# Substitutions in a nanobody designed against an acyl carrier protein

The starting design is a 114-residue nanobody modelled against an acyl carrier protein from Micromonospora.

Target: MPEHPTHPLLTVANFVEVFETCYRSVTRIDRSVAPTDRLQDLRIDSLHLMEILVALEEHYRIRLVDNEEVARVESVSELHHLVAQQLDERAEAA

Starting nanobody: QVQLVETGGGLVQPGGSLRLSCTASGFKRPIYFWTWYRQAPGKQRELVAVINVAKDETNYTDSVRGRFTISRDNTKNMVYLQMNSLKPEDTAVYYCNVLLSRSWGQGTQVTVSS

Predicted complex (target, then binder):
């Protein structure tokens, strides 16, 4: 089986752009987002979070499994880490 | 295999109450995120309520806030939806799920009609 191609480096800037698109779609709020922004300060509750996670899964073609770390995510940078981690794990499994 | 089973639906008059139950089985790890969805005829499935167990947080879509309460049994893989002050607009098939699972149960029908 041929080795799966290595995914491009997921930069913070690239992730924030994708996150802003998902955020605007889910919350209807059009604002700039910084990596250090906390989800609570962006008015993201757990119901919004669920919808944003679905959108991120679709965009990156990953599975964000039900685990404590995903459920506890509190900032945009933490969410970037979780997505990057899943992309790395998918590449390693391939 | 992951299995979700919803029960407790029925026919009720406006202003009435129902309590839905959901059992989840086949999971290999703790469930940190419980959800309820509903799907009315001709409409897309919509998220109604969530429990984030890791943050001890519940939340609801605006149309049910103050009328519905999601809860779980800490000793079991069960989640509940207490539905009070039911309206005809609440008529739907109700489904439970967990964070980002693509498996669905058959749901339980709730019908609110005079």
């Amino acid at each position: 089986m041929p080795e799966h191609p290595t995914h491009p480096l997921l930069t913070v800037a690239n992730f924030v752009e994708v996150f802003e698109t998902c955020y605007r779609s889910v919350t209807r709020i059009d604002r700039s987002v910084a990596p250090t922004d906390r989800l609570q300060d962006l008015r993201i509750d757990s119901l919004h979070l669920m919808e944003i996670l679905v959108a991120l899964e679709e965009h990156y073609r990953i599975r964000l499994v039900d685990n404590e770390e995903v459920a506890r995510v509190e900032s945009v940078s933490e969410l970037h880490h979780l997505v990057a981690q899943q992309l790395d794990e998918r590449a390693e499994a391939a | 295999q992951v299995q979700l089973v919803e029960t407790g639906g029925g026919l009720v008059q406006p202003g009435g109450s129902l309590r839905l139950s959901c059992t989840a089985s086949g999971f290999k790890r703790p469930i940190y995120f419980w959800t309820w969805y509903r799907q009315a005829p001709g409409k897309q499935r919509e998220l109604v309520a969530v429990i984030n167990v890791a943050k001890d947080e519940t939340n609801y879509t605006d149309s049910v806030r103050g009328r519905f309460t999601i809860s779980r049994d800490n000793t079991k893989n069960m989640v509940y939806l207490q539905m009070n002050s039911l309206k005809p607009e609440d008529t739907a098939v109700y489904y439970c799920n967990v964070l980002l699972s693509r498996s669905w149960g058959q749901g339980t029908q709730v019908t609110v009609s005079s």

Numbering is sequential along each chain, with no antibody scheme. All structures and binding outcomes here are computed, and none is measured.

The nanobody's F33, L47, V50, L99 and L100 cover a largely nonpolar helical patch around target L47, M50 and L53. In CDR2, N52, E57 and N59 supply hydrogen bonds to target S46 and D45, while Y32 in CDR1 lies along target D66, N67 and E68.

## I31L and R102N

This variant scores about level with the start, which remains the running best. Position 31 loses a faint contact with target D66. R102 gives up a salt bridge to target E57 but also escapes the like charge of target R63, so those effects may cancel.

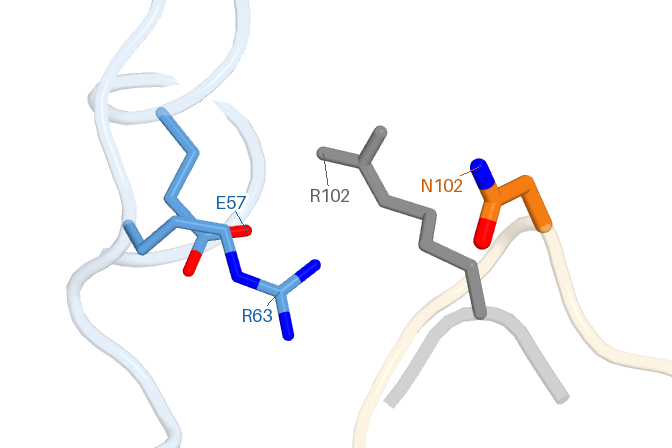
R102N near target E57 and R63, with the old side chain gray, the new one orange and target residues blue. Only one of the repeated predictions is pictured each time, with dashes for its possible hydrogen bonds; the description keeps to bonds found in a majority of the models.

## F33W and L100R

The pair outperforms the start in silico and becomes the running best. W33 keeps the phenylalanine's contacts with target S46, M50 and A71 and adds L49 and L53. R100 abandons the leucine's broad contacts and only grazes target R63 and D66. The larger ring plausibly fills the nonpolar patch better, though neither substitution is tested alone.

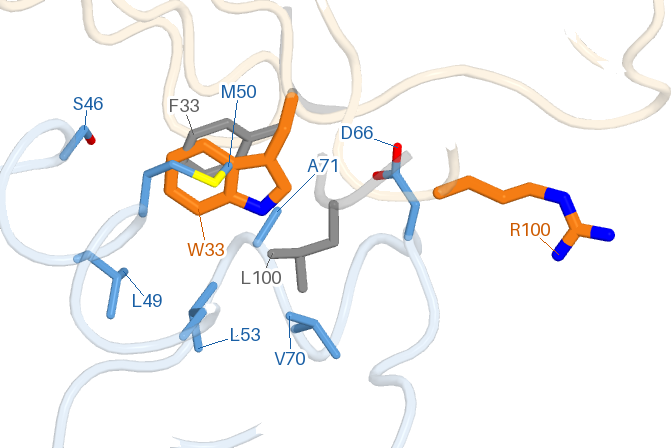
F33W and L100R among target S46, L49, M50, L53, D66 and A71.

## T35S and V50L

Predicted binding is worse, so both are dropped. Serine lacks the threonine's methyl group and loses target M50. L50 reaches that methionine, but the nanobody's L47 lets go of it, and Y32 loses its backbone hydrogen bond to target D66. Either substitution could be responsible.

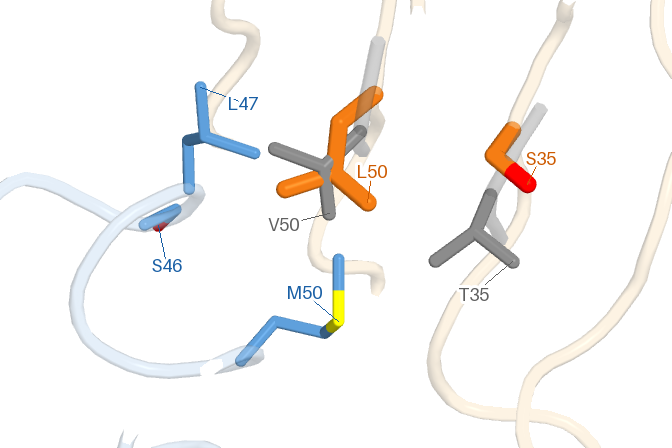
V50L and T35S beside target S46, L47 and M50.

## R100G

Glycine is superior by the score and joins the running best. The arginine only skims target R63 and D66, and glycine is similarly peripheral, near target E57, R63 and L64. Direct contacts explain little here. Removing a long cation near R63, or freeing the CDR3 backbone, may help.

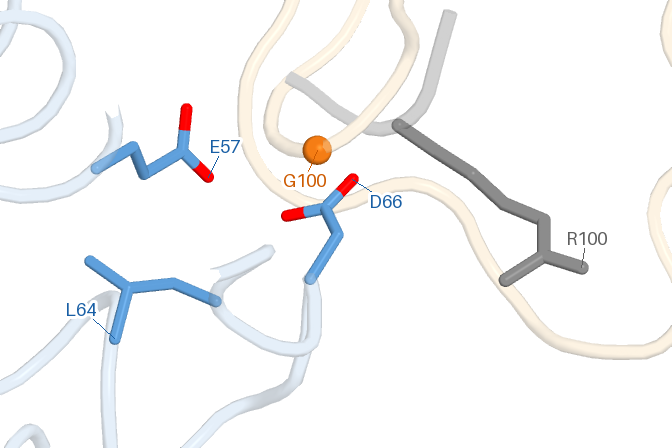
R100G with target E57, L64 and D66.

## V50M

This variant underperforms by a wide margin and is discarded. Valine touches target S46, L47 and M50, whereas methionine retains only S46. Both Y32 and W33 lose backbone hydrogen bonds to target D66, suggesting that the longer chain disturbs how the nanobody sits.

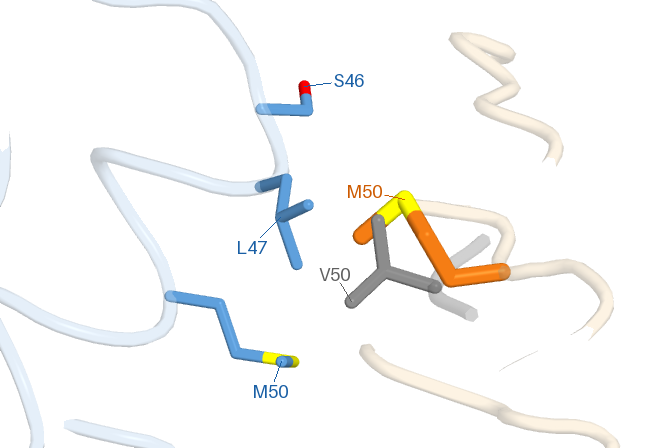
V50M next to target S46, L47 and M50.

## A54V

Valine here is inferior by the score and is not kept. It adds contacts with target E68 and A71 but loses the alanine's backbone hydrogen bond to target R72. Y32 also loses its bond to target D66. In this background, the extra nonpolar contact apparently fails to repay those losses.

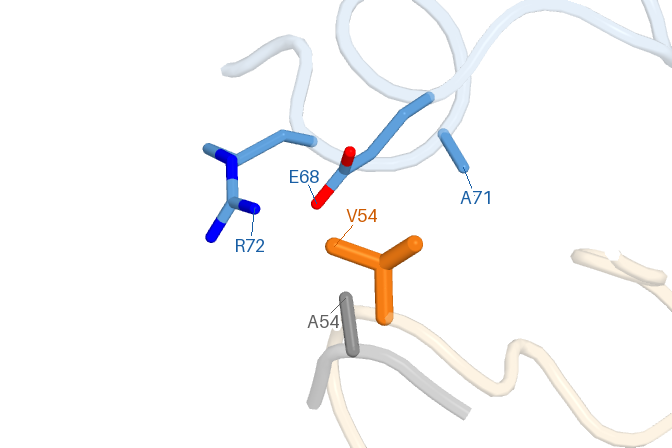
A54V beside target E68, A71 and R72.

## W33V and T58E

The pair is predicted to bind far worse and is rejected. V33 still meets target M50 and A71 but loses S46, L49 and the backbone bond to D66. Position 58 loses only a marginal contact with target S46. Shrinking the central ring is the likelier cause, although the two effects are not separated.

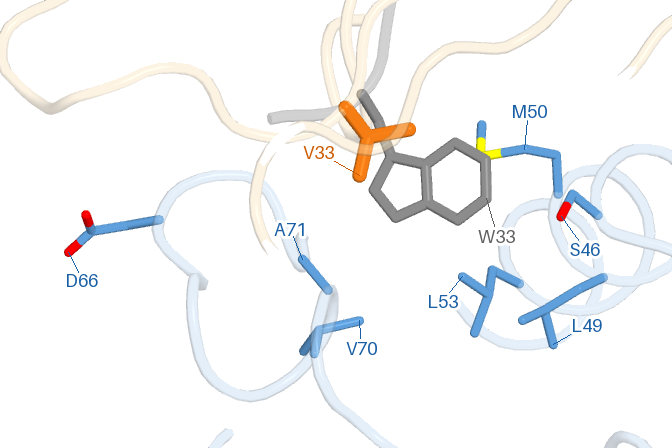
W33V among target S46, L49, M50, L53, D66 and A71.

## V50E and R102H

The variant is greatly inferior by the score, and neither substitution stays. The model cannot place it reliably, so its contacts are unknown. A carboxylate probably suits the surface of target L47 and M50 poorly, and replacing R102 may disturb its hydrogen bond to the backbone of target I62.

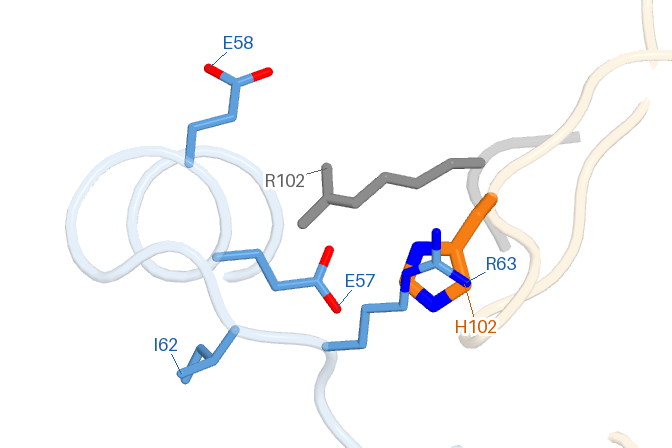
R102H laid onto the earlier pose, with target E57, E58, I62 and R63.

## V50N and V98H

These substitutions underperform badly in silico and are set aside. N50 keeps the valine's neighbors and adds hydrogen bonds to target S46, while H98 loses a slight contact with target D66. The backbone bonds from Y32 and W33 to D66 disappear. Burying a polar amide may cost more than its new bonds return.

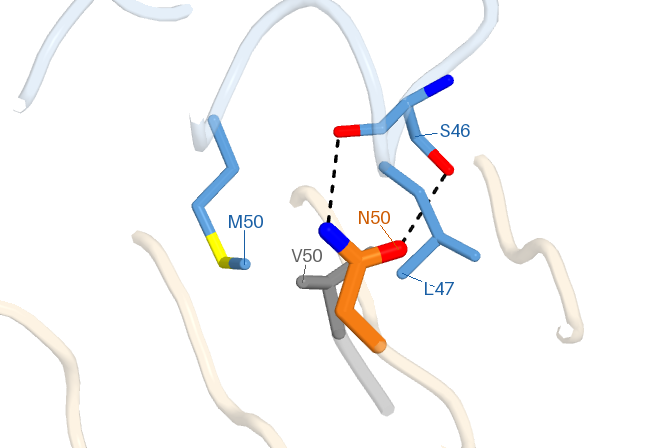
V50N against target S46, L47 and M50.

## Y32E and T58I

Predicted binding is much worse, leaving the running best unchanged. Y32 lies along target D66, N67, E68 and A71, but E32 holds none of them, and the pose shifts. I58 has no lasting contact either. Repulsion between glutamate and this acidic stretch is a reasonable suspicion.

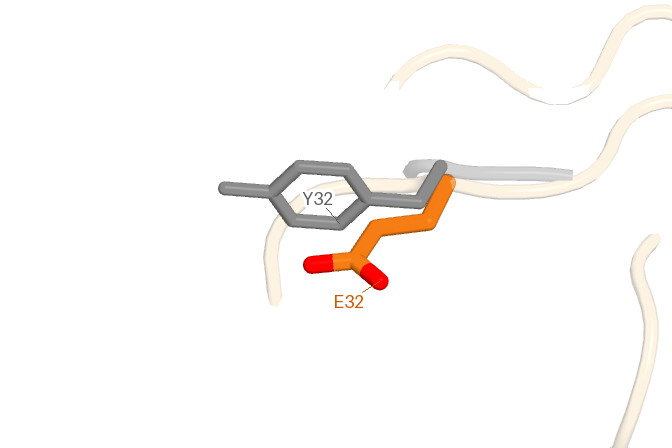
Y32E with the old binder laid onto the new pose, and no target residue close enough to draw.

## P30W

Tryptophan is far inferior by the score and is dropped. Proline only brushes target D66, and its replacement finds no stable partner. Y32 and W33 again lose their backbone bonds to D66, so the rigid proline may serve mainly to shape CDR1.

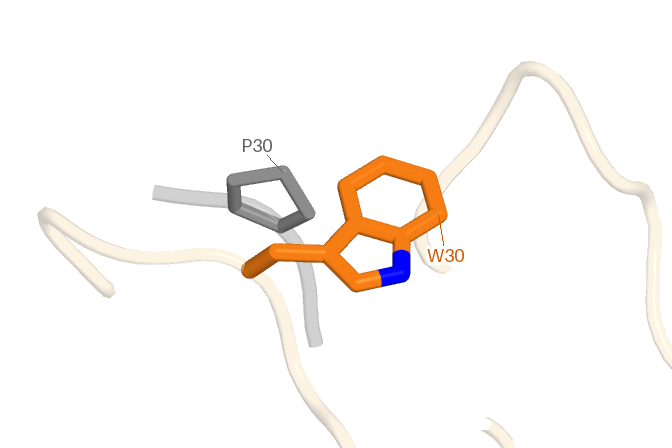
P30W, with no target residue near enough to show.

## Y32N

This substitution underperforms severely and is not retained. It removes the ring that spans target D66 to E68 and A71, and no dependable pose emerges. Since asparagine is neutral, losing the tyrosine appears costly even without charge repulsion.

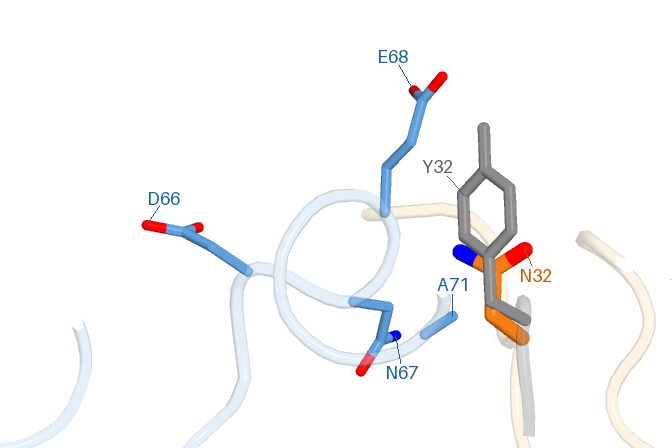
Y32N with target D66, N67, E68 and A71.

## A54Y and G100W

The variant is predicted to bind far worse and is discarded. Its placement is too uncertain to read contacts. Large rings replace tiny residues beside target R72 and near target E57 and L64, so crowding at either site is possible.

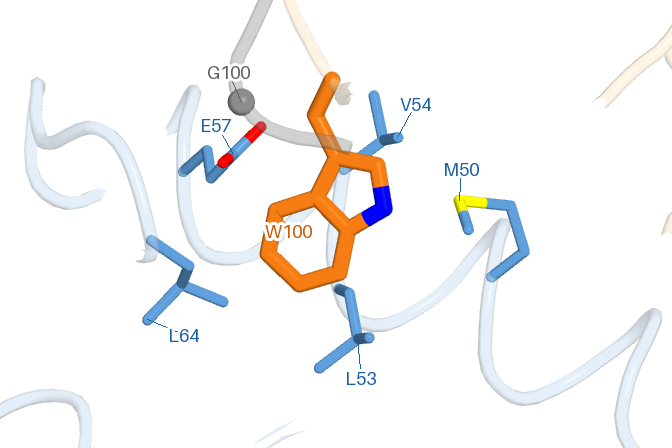
G100W laid onto the earlier pose, with target M50, L53, V54, E57 and L64.

## Y32R and N59D

By the score this pair is much inferior, and the running best stands. No trustworthy pose results. Arginine might seem suited to target D66 and E68, but it cannot reproduce the tyrosine's ring. D59 also puts a negative charge where asparagine hydrogen-bonds to the acidic target D45, so both changes are suspect.

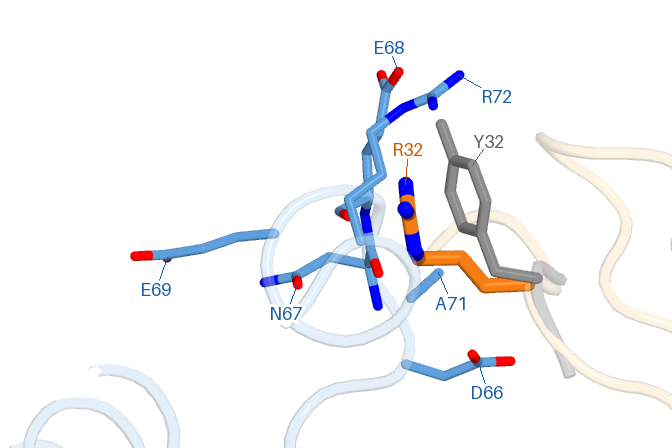
Y32R laid onto the earlier pose, near target D66, N67, E68, E69, A71 and R72.

## A54V and L99N

Together these outperform the running best in silico, and both are carried forward. V54 again touches target E68, A71 and R72. N99 gives up the leucine's contacts with target M50 and L53, keeps D66 and gains a backbone hydrogen bond to target R63. The nanobody's N52 also regains its bond to target S46.

Because A54V alone scores worse, the gain points to L99N, at least alongside V54. Asparagine may let CDR3 settle against the target's polar loop.

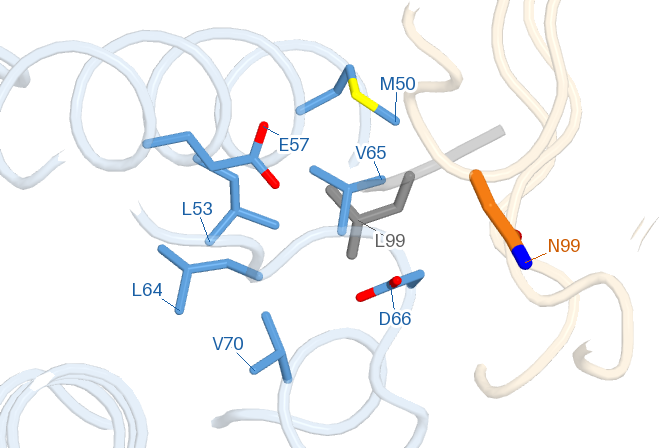
L99N with target M50, L53, E57, L64, V65, D66 and V70.

## E57D and N99L

The pair is predicted to bind worse and is not adopted. The nanobody's D57 preserves the hydrogen bond to target S46. L99 makes only glancing contacts, and both it and G100 lose their backbone bonds to target R63. This supports a role for N99, though E57D may contribute.

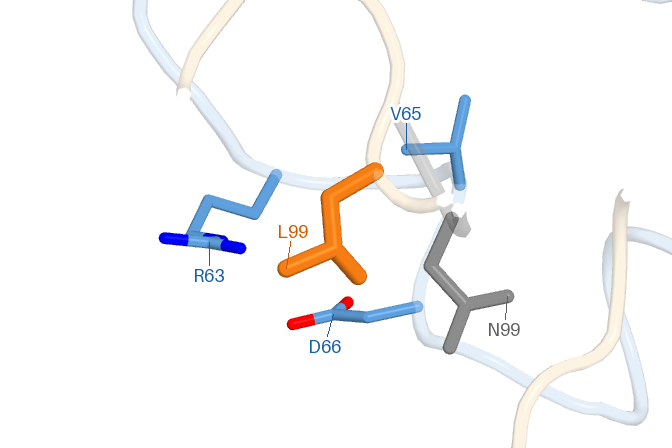
N99L beside target R63, V65 and D66.

## What the predictions favor

The overall best carries F33W, A54V, L99N and L100G. It is predicted to bind far better than the start, with a confidently modelled interface.

Final nanobody: QVQLVETGGGLVQPGGSLRLSCTASGFKRPIYWWTWYRQAPGKQRELVAVINVVKDETNYTDSVRGRFTISRDNTKNMVYLQMNSLKPEDTAVYYCNVNGSRSWGQGTQVTVSS

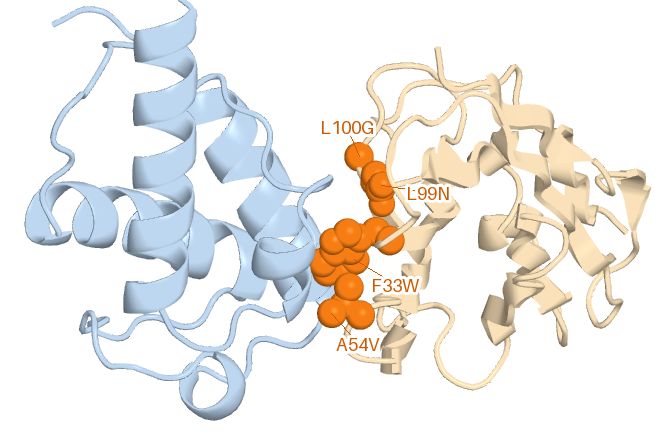
The final complex, with the target pale blue, the nanobody pale orange and side chains that differ from the start as orange spheres.

The predictions favor a large aromatic at nanobody position 33, covering target L49, M50 and A71, and a compact valine at position 50 against target S46 and L47. Tyrosine at 32 suits the stretch from target D66 to E68, with P30 probably supporting its loop.

Polar contacts surround this core. The nanobody's N52 and E57 bond to target S46, N59 to target D45, and R29 forms a salt bridge with target D66. In CDR3, asparagine at 99 and glycine at 100 go with backbone bonds to target R63. Valine at 54 is favored only in the company of N99.

The changes to avoid are replacing Y32 or P30 and lengthening position 50. On evidence from paired substitutions, the predictions also disfavor a polar residue at 50, a small one at 33, and bulky rings at 54 and 100 together.